Side-chain changes in a nanobody against Candida replication factor A protein 3

The target is replication factor A protein 3 from Candida: MSKIILIPSSLPQEYPDASISTPQRLRILAQVRQYIIHESTIIIDKVPTVTSQQSTPVKVDIFSGVVPGTIVNIDALYDGDTINPVEIYEVNGANFTPDNLQLIED

The starting nanobody, numbered sequentially along its chain: EVQLLESGGGEVQPGGSLRLSCAASGFTFSSNTMSWYRQAPGKQREWVSVIVKRGATDYAESVKGRFTISRDNAKNTLYLQMSSLRAEDTAVYYCAKGSITPSGRLSPYWGQGTLVTVKP

Modelled complex:
Amino acid sequence: MSKIILIPSSLPQEYPDASISTPQRLRILAQVRQYIIHESTIIIDKVPTVTSQQSTPVKVDIFSGVVPGTIVNIDALYDGDTINPVEIYEVNGANFTPDNLQLIED
Amino acid sequence: EVQLLESGGGEVQPGGSLRLSCAASGFTFSSNTMSWYRQAPGKQREWVSVIVKRGATDYAESVKGRFTISRDNAKNTLYLQMSSLRAEDTAVYYCAKGSITPSGRLSPYWGQGTLVTVKP
């Protein structure tokens, strides 16, 4: 595990050398904006209370089940093109700020 | 209906090799991230390896260099080549497809598993 990603749309800039042969195993903290049932995907974006930095929504291929508004911790493999979840879980309702990010790495 | 059927398990001596297979149906196999998990007697399930749709892979530290995950999208089949097996690799191995659950934890959809026993 490296660091927690707070801005999912920044991955191409943060990991420009990521590829199929050198994928990056990442932990992403994000809010689900939309679930697109017929495409088996979710749209995720930053958690606003964690950072004021600009972010744009990112599509993630997934099978089903997450209610929009849910905050998720995504254990993912980023291959330079696609965020591929290995596991996703809801992060319980702790008030997340930069000061308490260490608690969610566990 | 999603179906995953694991096979290829058996008894093997330490240092031996096995190849596990997982036949998948009921979903678009080639567009899904697939994983192997295992569960030793009396222990919780643990993640072993993952392969994503574009072919990138990752492994638990305990199996790196000994196990190789692969997929054949034409046959809808996931594989785990296991080598240099150790007693601690004894477990039921599960092929898994990720799914999102209401609890907010991705609960892999998996089959009944295949038993691998590495004899002391």

Every structure here, and every verdict on whether a change strengthens, weakens or preserves binding, is computed rather than measured.

Q: Assume histidine is introduced in place of Gly104, a residue in the binder's CDR3 loop with no lasting target contact. Is binding predicted to drop?

A: No, it is predicted to rise. His104 finds no stable partner either, and the binder's Leu106 leaves target Ile88, so the contacts do not explain the gain. This variant becomes the template, the design on which each round builds until another beats it.

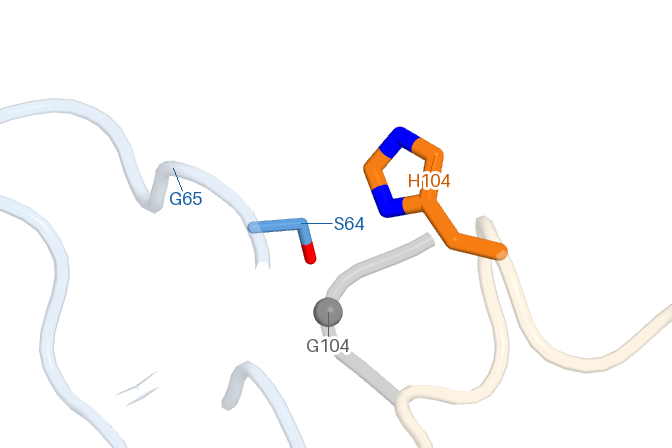
Histidine (orange) in place of Gly104 (gray) near target Ser64 and Gly65 (blue), with the old binder laid onto the new pose. Throughout, dashed lines are the polar contacts of just the one model drawn; the text goes by what most predictions agree on, which may be fewer bonds.

Q: Asp58 in CDR2 forms a salt bridge with target Arg25 and rests against target Leu77. With isoleucine in its place, would the binder lose grip?

A: Yes, its predicted grip loosens greatly, and the template stays. No reliable bound arrangement emerges. Isoleucine cannot pair with a positive charge, which probably leaves Arg25 uncompensated.

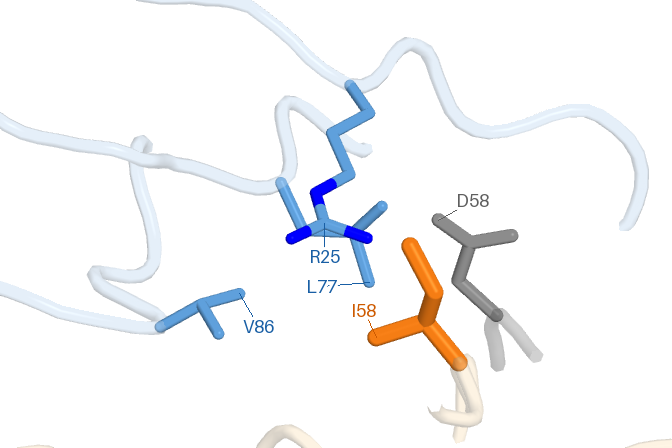
Isoleucine in place of Asp58, with target Arg25, Leu77 and Val86.

Q: Tyr109 in CDR3 lies against target Phe63. Could glycine in its place give a tighter hold?

A: No, the modelled hold stays similar, and the change is not kept. Gly109 has no persistent contact, so the meeting of the two aromatic rings seems dispensable.

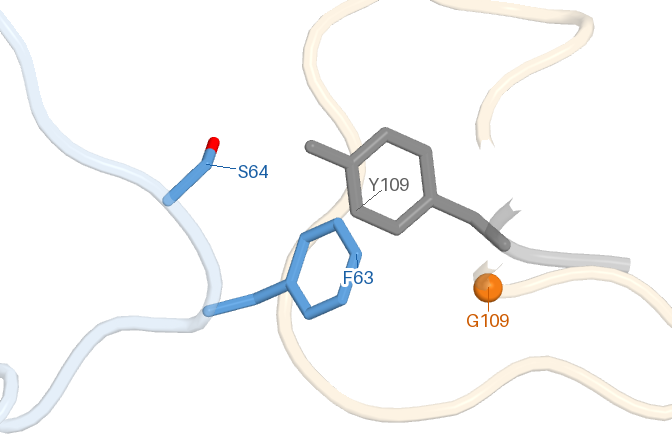
Glycine in place of Tyr109, with target Phe63 and Ser64.

Q: Suppose we put leucine in place of Thr33, a CDR1 residue that grazes target Asn84 and Pro85. Is that an upgrade?

A: No, the prediction is more of a wash, and Thr33 stays. The longer leucine settles against Asn84, but a hydrocarbon may gain little from so polar a neighbour.

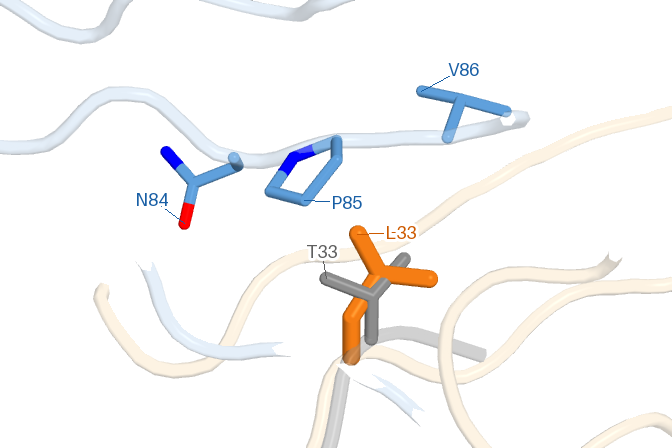
Leucine in place of Thr33, with target Asn84, Pro85 and Val86.

Q: Asn32 in CDR1 only brushes target Phe63. How does binding shift, if at all, with glycine in its place?

A: Predicted binding hardly shifts, and the template stands. Gly32 brushes the same ring, suggesting that the asparagine's amide adds little.

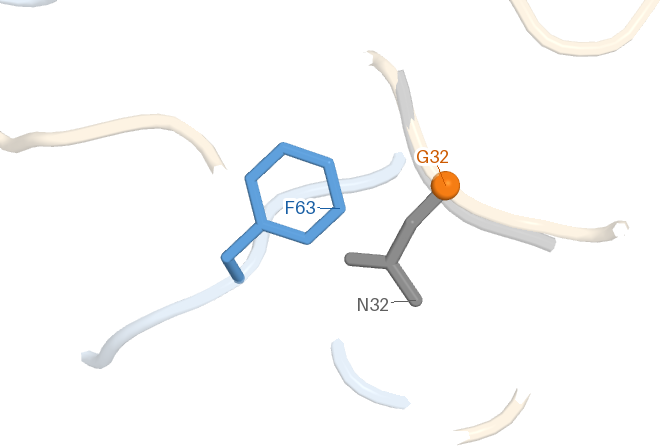
Glycine in place of Asn32, with target Phe63.

Q: Assume instead serine in place of Asn32, at that same light contact with target Phe63. Is binding predicted to drop?

A: No, it is predicted to stay about level, and Asn32 remains. Serine has no consistent target contact, so this position appears peripheral.

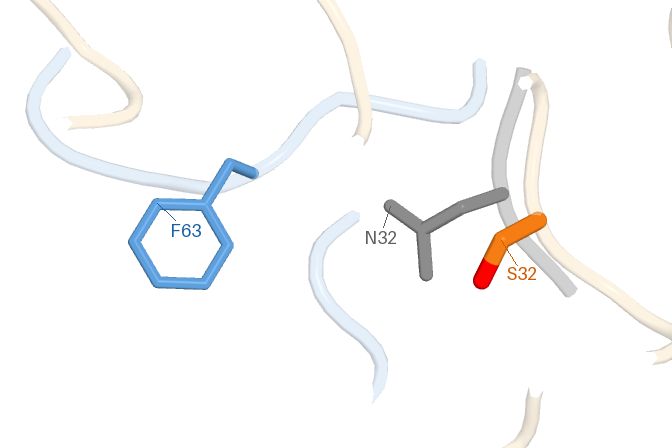
Serine in place of Asn32, with target Phe63.

Q: Arg54 in CDR2 lies against target Ile20, Asp79 and Asp81, forming salt bridges with the aspartates. With asparagine in its place, would the binder lose grip?

A: Yes, the computed grip loosens sharply, so Arg54 stays. Asn54 still meets Ile20 and hydrogen-bonds to Asp79, and the binder's Thr33 gains a hydrogen bond to the backbone of target Pro85. These neutral bonds apparently cannot replace a long, positive side chain at an acidic loop.

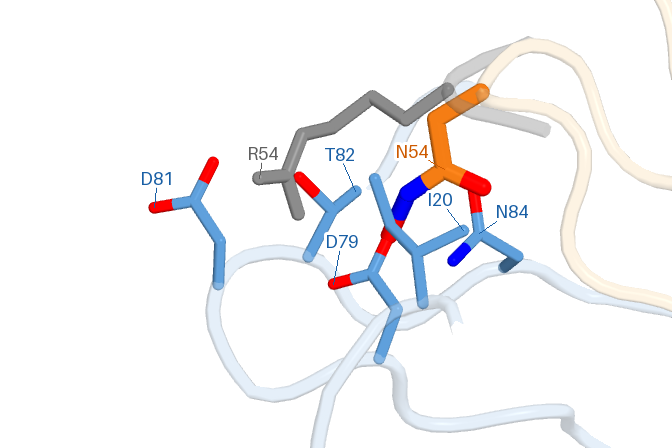
Asparagine in place of Arg54, with target Ile20, Asp79 and Asp81.

Q: The binder's Thr33 grazes target Asn84 and Pro85, while Ile100 in CDR3 hydrogen-bonds, backbone to backbone, with target Ile88. Could arginine in place of Thr33 and leucine in place of Ile100 give a tighter hold?

A: No, the predicted hold is much looser, and neither is kept. Arg33 leans on Pro85 and hydrogen-bonds to the backbones of target Asp61 and Pro85. Leu100 loses the backbone bond and only skims target Val86, Glu87 and Ile88. The binder's Tyr37, Val50 and Val52 also lose target Glu87, Val86 and Leu77, respectively. Either change might unseat the binder from these strand residues.

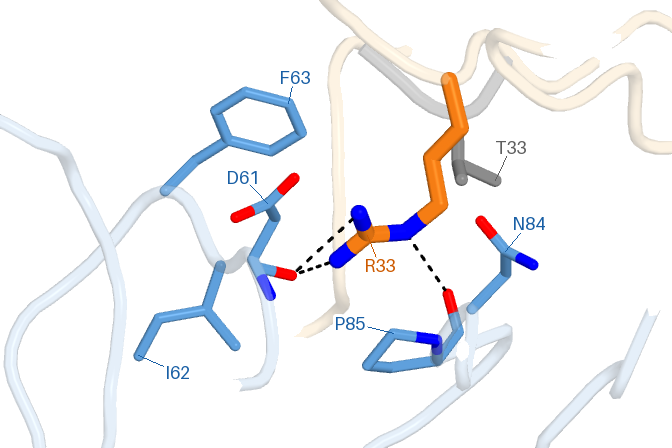
Arginine in place of Thr33, with target Asp61, Asn84 and Pro85.

Q: Suppose the binder gets histidine in place of Arg54, the partner of target Ile20, Asp79 and Asp81, and tryptophan in place of His104, which has no regular partner. Is that an upgrade?

A: No, it is a large predicted downgrade, and the template stands. The binder shifts position, with His54 only grazing target Ile20, Asp79 and Thr82, and Trp104 grazing target Tyr89 and Glu90. The lost salt bridges are a likely cause, as with asparagine, though tryptophan may contribute.

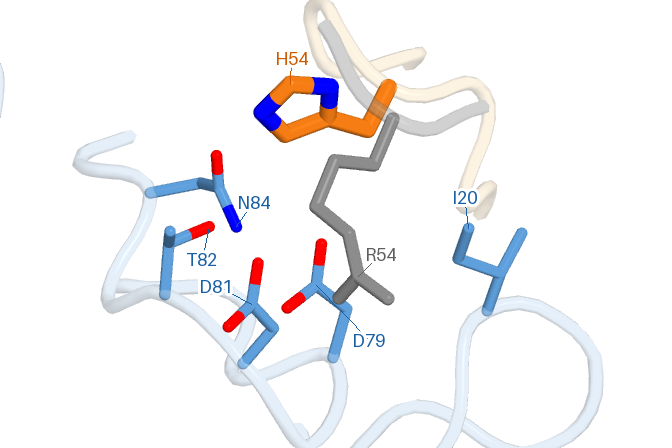
Histidine in place of Arg54, with target Ile20, Asp79, Asp81 and Thr82.

Q: The binder's Asp58 pairs with target Arg25 and meets Leu77, while Thr101 in CDR3 just reaches target Ile88. How does binding shift with glutamate in place of Asp58 and arginine in place of Thr101?

A: It shifts far downward in the prediction, and both are set aside. Glu58 keeps the aspartate's contacts, while Arg101 lies along target Glu87 and Tyr89 and forms a salt bridge with the former. These contacts do not account for the loss, and neither change can be singled out.

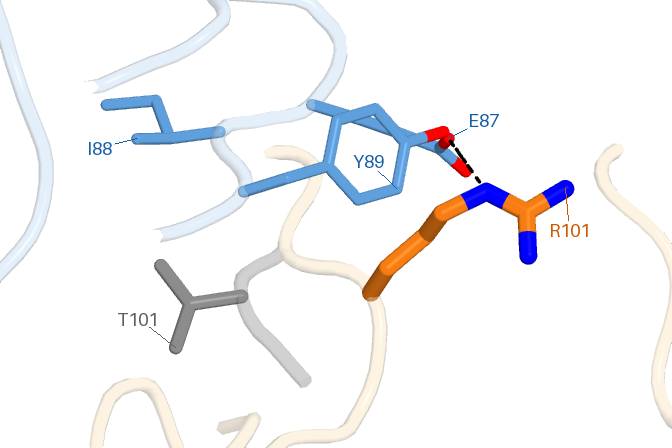
Arginine in place of Thr101, with target Glu87, Ile88 and Tyr89.

Q: Assume the binder has isoleucine in place of Thr33, which brushes target Asn84 and Pro85, and threonine in place of Val52, a CDR2 residue seated on target Leu77 and Asn84. Is binding predicted to drop?

A: Yes, it is predicted to drop, and the template stays. Ile33 sits against Asn84 and Pro85, and the binder's Ser99 picks up target Phe63, but Thr52 retains only Asn84. Its hydroxyl may suit the nonpolar Leu77 poorly, although this round does not separate the changes.

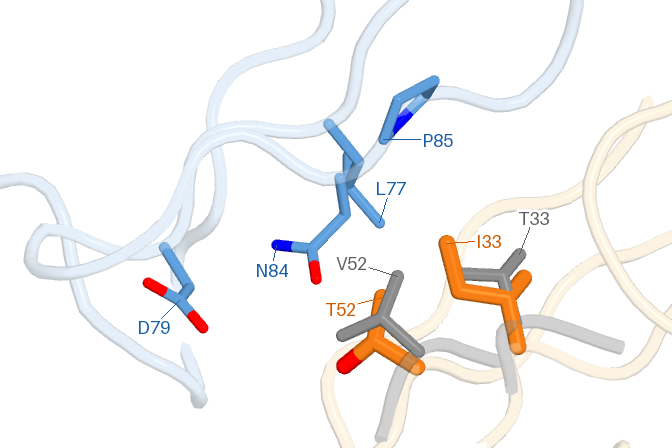
Threonine in place of Val52 and isoleucine in place of Thr33, with target Leu77, Asn84 and Pro85.

Q: Val50 in CDR2 rests on target Val86. With leucine in its place, would the binder lose grip?

A: Yes, the modelled grip loosens greatly, so Val50 remains. Leu50 still meets Val86, but Tyr37 in the binder's framework loses its hydrogen bond to target Glu87. The extra bulk may wedge apart a snug patch.

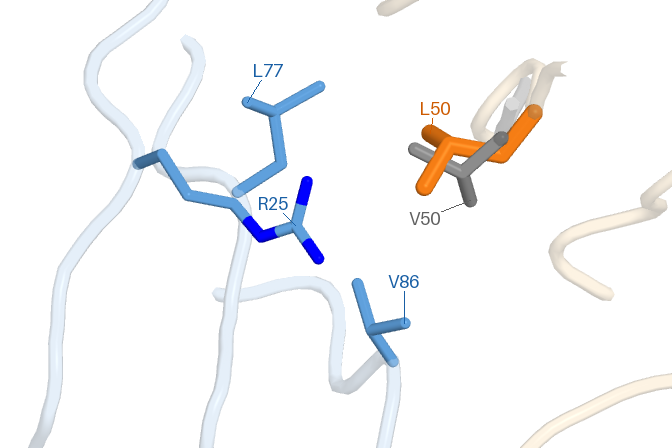
Leucine in place of Val50, with target Arg25, Leu77 and Val86.

Q: The binder's Asp58 engages target Arg25 and Leu77, and Pro102 in CDR3 lies on target Tyr89. Could leucine in place of Asp58 and glutamine in place of Pro102 give a tighter hold?

A: No, a far looser hold is predicted, and neither is kept. The binder cannot be placed with confidence. This echoes isoleucine at position 58 and points to the missing negative charge, though glutamine's part is unknown.

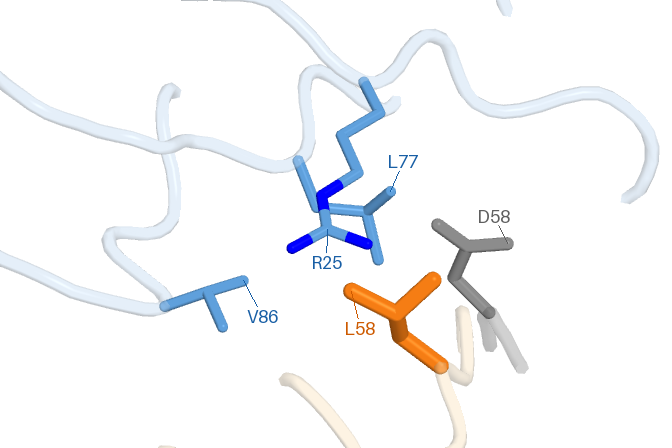
Leucine in place of Asp58, with target Arg25, Leu77 and Val86.

Q: Suppose we put isoleucine in place of the binder's Val52, which contacts target Leu77 and Asn84. Is that an upgrade?

A: No, it is a predicted downgrade, and Val52 stays. Ile52 keeps both neighbours and also presses on target Asp79. The added carbon may crowd an aspartate that pairs with the binder's Arg54.

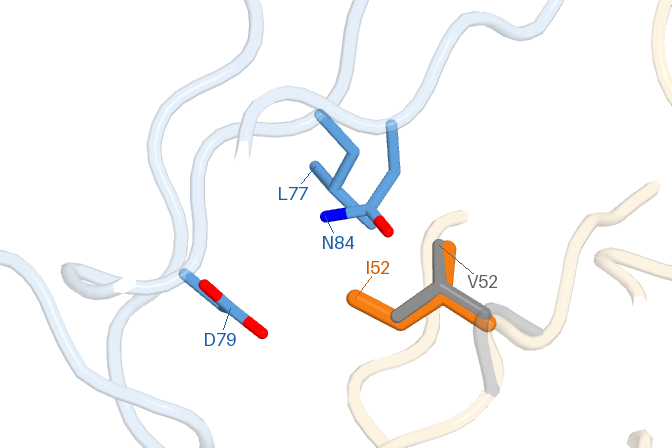
Isoleucine in place of Val52, with target Leu77, Asp79 and Asn84.

Q: The binder's Thr33 skims target Asn84 and Pro85, and its Val52 sits on target Leu77 and Asn84. How does binding shift with glutamine in place of Thr33 and isoleucine in place of Val52?

A: Computed binding shifts downward, and the template stands. Gln33 hydrogen-bonds to the Pro85 backbone, Ile52 meets target Asp79 and Asn84 but not Leu77, and the binder's Val50 leaves target Val86. The new bond apparently does not offset the poorer fit at position 52.

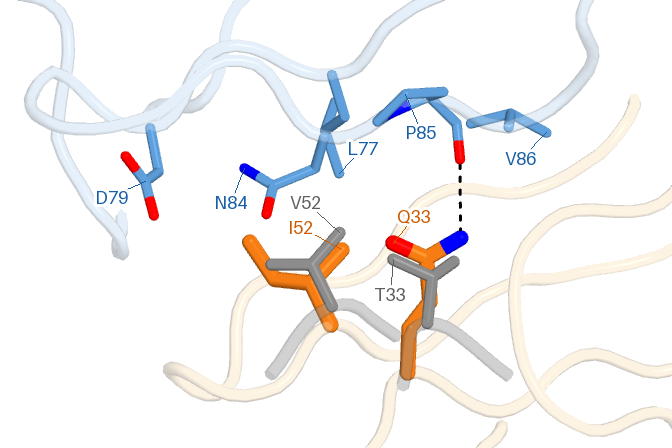
Isoleucine in place of Val52 and glutamine in place of Thr33, with target Leu77, Asp79, Asn84 and Pro85.

Q: Assume the binder has isoleucine in place of both Val50, which rests on target Val86, and Thr101, which grazes target Ile88. Is binding predicted to drop?

A: Yes, it is predicted to drop steeply, and neither is kept. Ile50 retains Val86, and Ile101 settles on Ile88. The binder's Pro102 now meets target Glu87, and its His104 hydrogen-bonds to target Glu90. However, its Tyr37 trades the hydrogen bond with Glu87 for one to the Val86 backbone, and its Val52 leaves target Leu77. The resemblance to the Leu50 round suggests crowding at position 50.

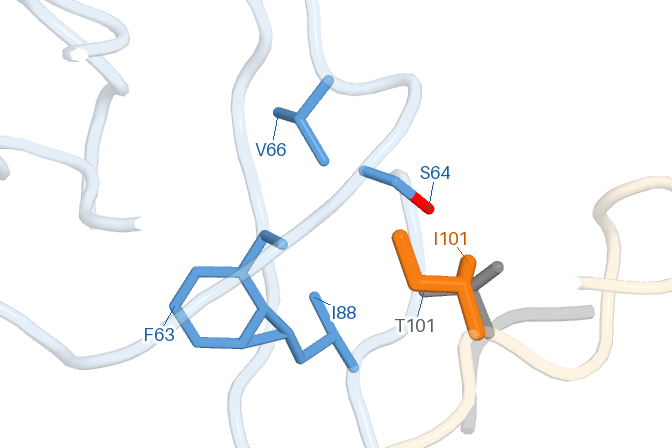
Isoleucine in place of Thr101, with target Phe63, Ser64, Val66 and Ile88.

Q: Lys97 and Tyr109 in CDR3 both lie against target Phe63. With valine in place of Lys97 and alanine in place of Tyr109, would the binder lose grip?

A: No, its predicted grip tightens, and this becomes the template. Val97 sits against Phe63, Ala109 only brushes it, and Phe27 from CDR1 joins them at the ring. The binder's Ser99 and Ile100 also gain contact with target Glu87. Nonpolar surroundings plausibly suit Phe63 better than a charged lysine does. Glycine at position 109 made little difference, which hints at valine's role, but neither of these changes is tested alone.

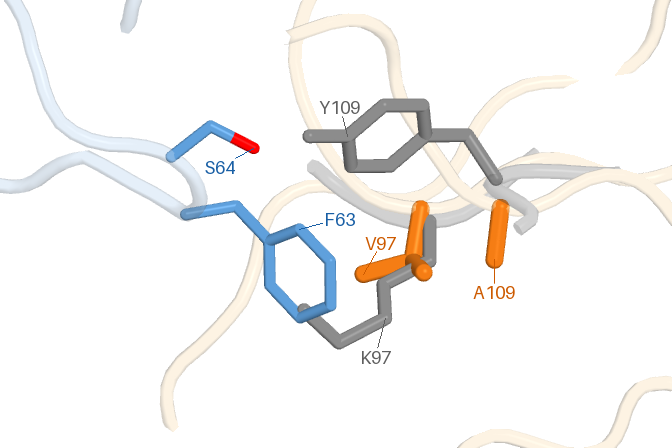
Valine in place of Lys97 and alanine in place of Tyr109, with target Phe63 and Ser64.

Q: Leu106 in CDR3 lightly touches target Ser64 and Gly65. Could valine in its place give a tighter hold?

A: No, the expected hold stays similar, and Leu106 remains. The shorter valine makes no lasting contact, while the binder's Ser99 gains target Val86. Position 106 seems to contribute little here.

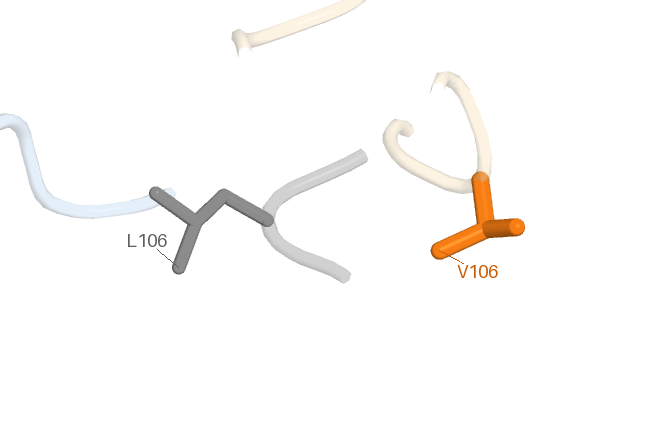
Valine in place of Leu106, with the old binder laid onto the new pose and no target residue near enough to draw.

Q: Suppose the binder gets valine in place of Thr101, now seated on target Ile88, and phenylalanine in place of Pro102, which lies on target Tyr89. Is that an upgrade?

A: No, it is predicted to be a wash, and the template stands. Val101 keeps Ile88, while Phe102 meets target Glu87 and Tyr89 and forms a hydrogen bond between its backbone and that of Ile88. The binder's Asn32 gains target Phe63 and its Ser99 gains target Val86, but its Ser99 and Ile100 both let go of Glu87. Gains and losses may simply cancel.

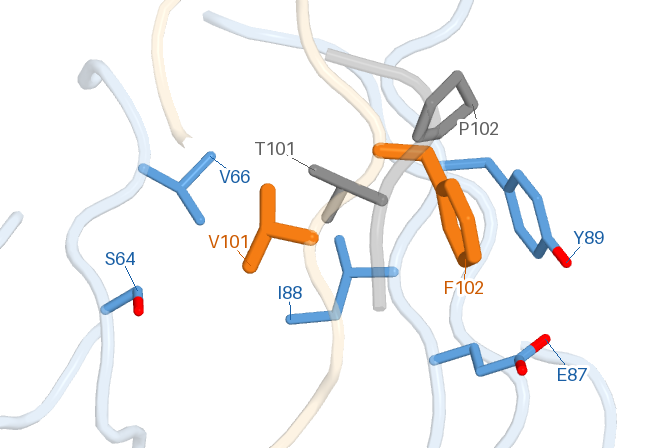
Phenylalanine in place of Pro102 and valine in place of Thr101, with target Glu87, Ile88 and Tyr89.

The best design overall carries valine in place of Lys97, histidine in place of Gly104 and alanine in place of Tyr109. It is predicted to bind far better than the starting nanobody, and its interface is modelled with confidence.

Its sequence is: EVQLLESGGGEVQPGGSLRLSCAASGFTFSSNTMSWYRQAPGKQREWVSVIVKRGATDYAESVKGRFTISRDNAKNTLYLQMSSLRAEDTAVYYCAVGSITPSHRLSPAWGQGTLVTVKP

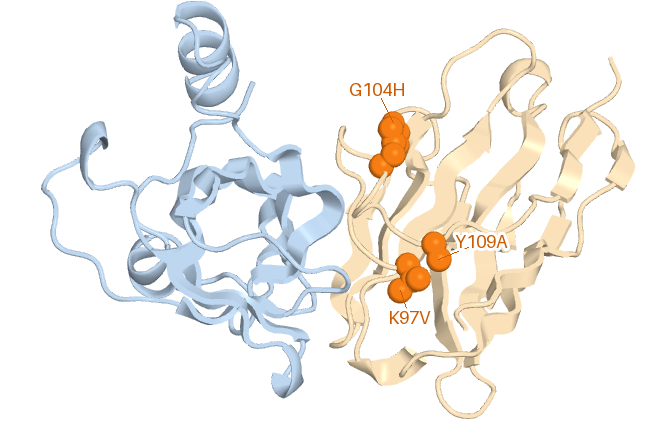
The final complex, with the target in pale blue, the binder in pale orange and the side chains that differ from the start as orange spheres.

For this target, the predictions favor a binder with matched charges in CDR2: Arg54 against target Asp79 and Asp81, and Asp58 against target Arg25. The binder's Lys53, never varied, pairs with target Asp61. Nearby they favor compact valines at binder positions 50 and 52, over target Val86, Leu77 and Asn84, with framework Tyr37 able to reach target Glu87.

Around target Phe63, they favor the binder's nonpolar Val97 and Phe27, accompanied by a small Ala109. Binder residues 99 to 102 follow the target strand from Glu87 to Tyr89, with Ile100 bonded to it through the backbone. His104 is favored for reasons the contacts leave open, while binder positions 32 and 106 tolerate the smaller residues tried.

The predictions argue against removing the charge at binder position 54 or 58, enlarging either CDR2 valine, and accepting a new contact at the expense of the established ones.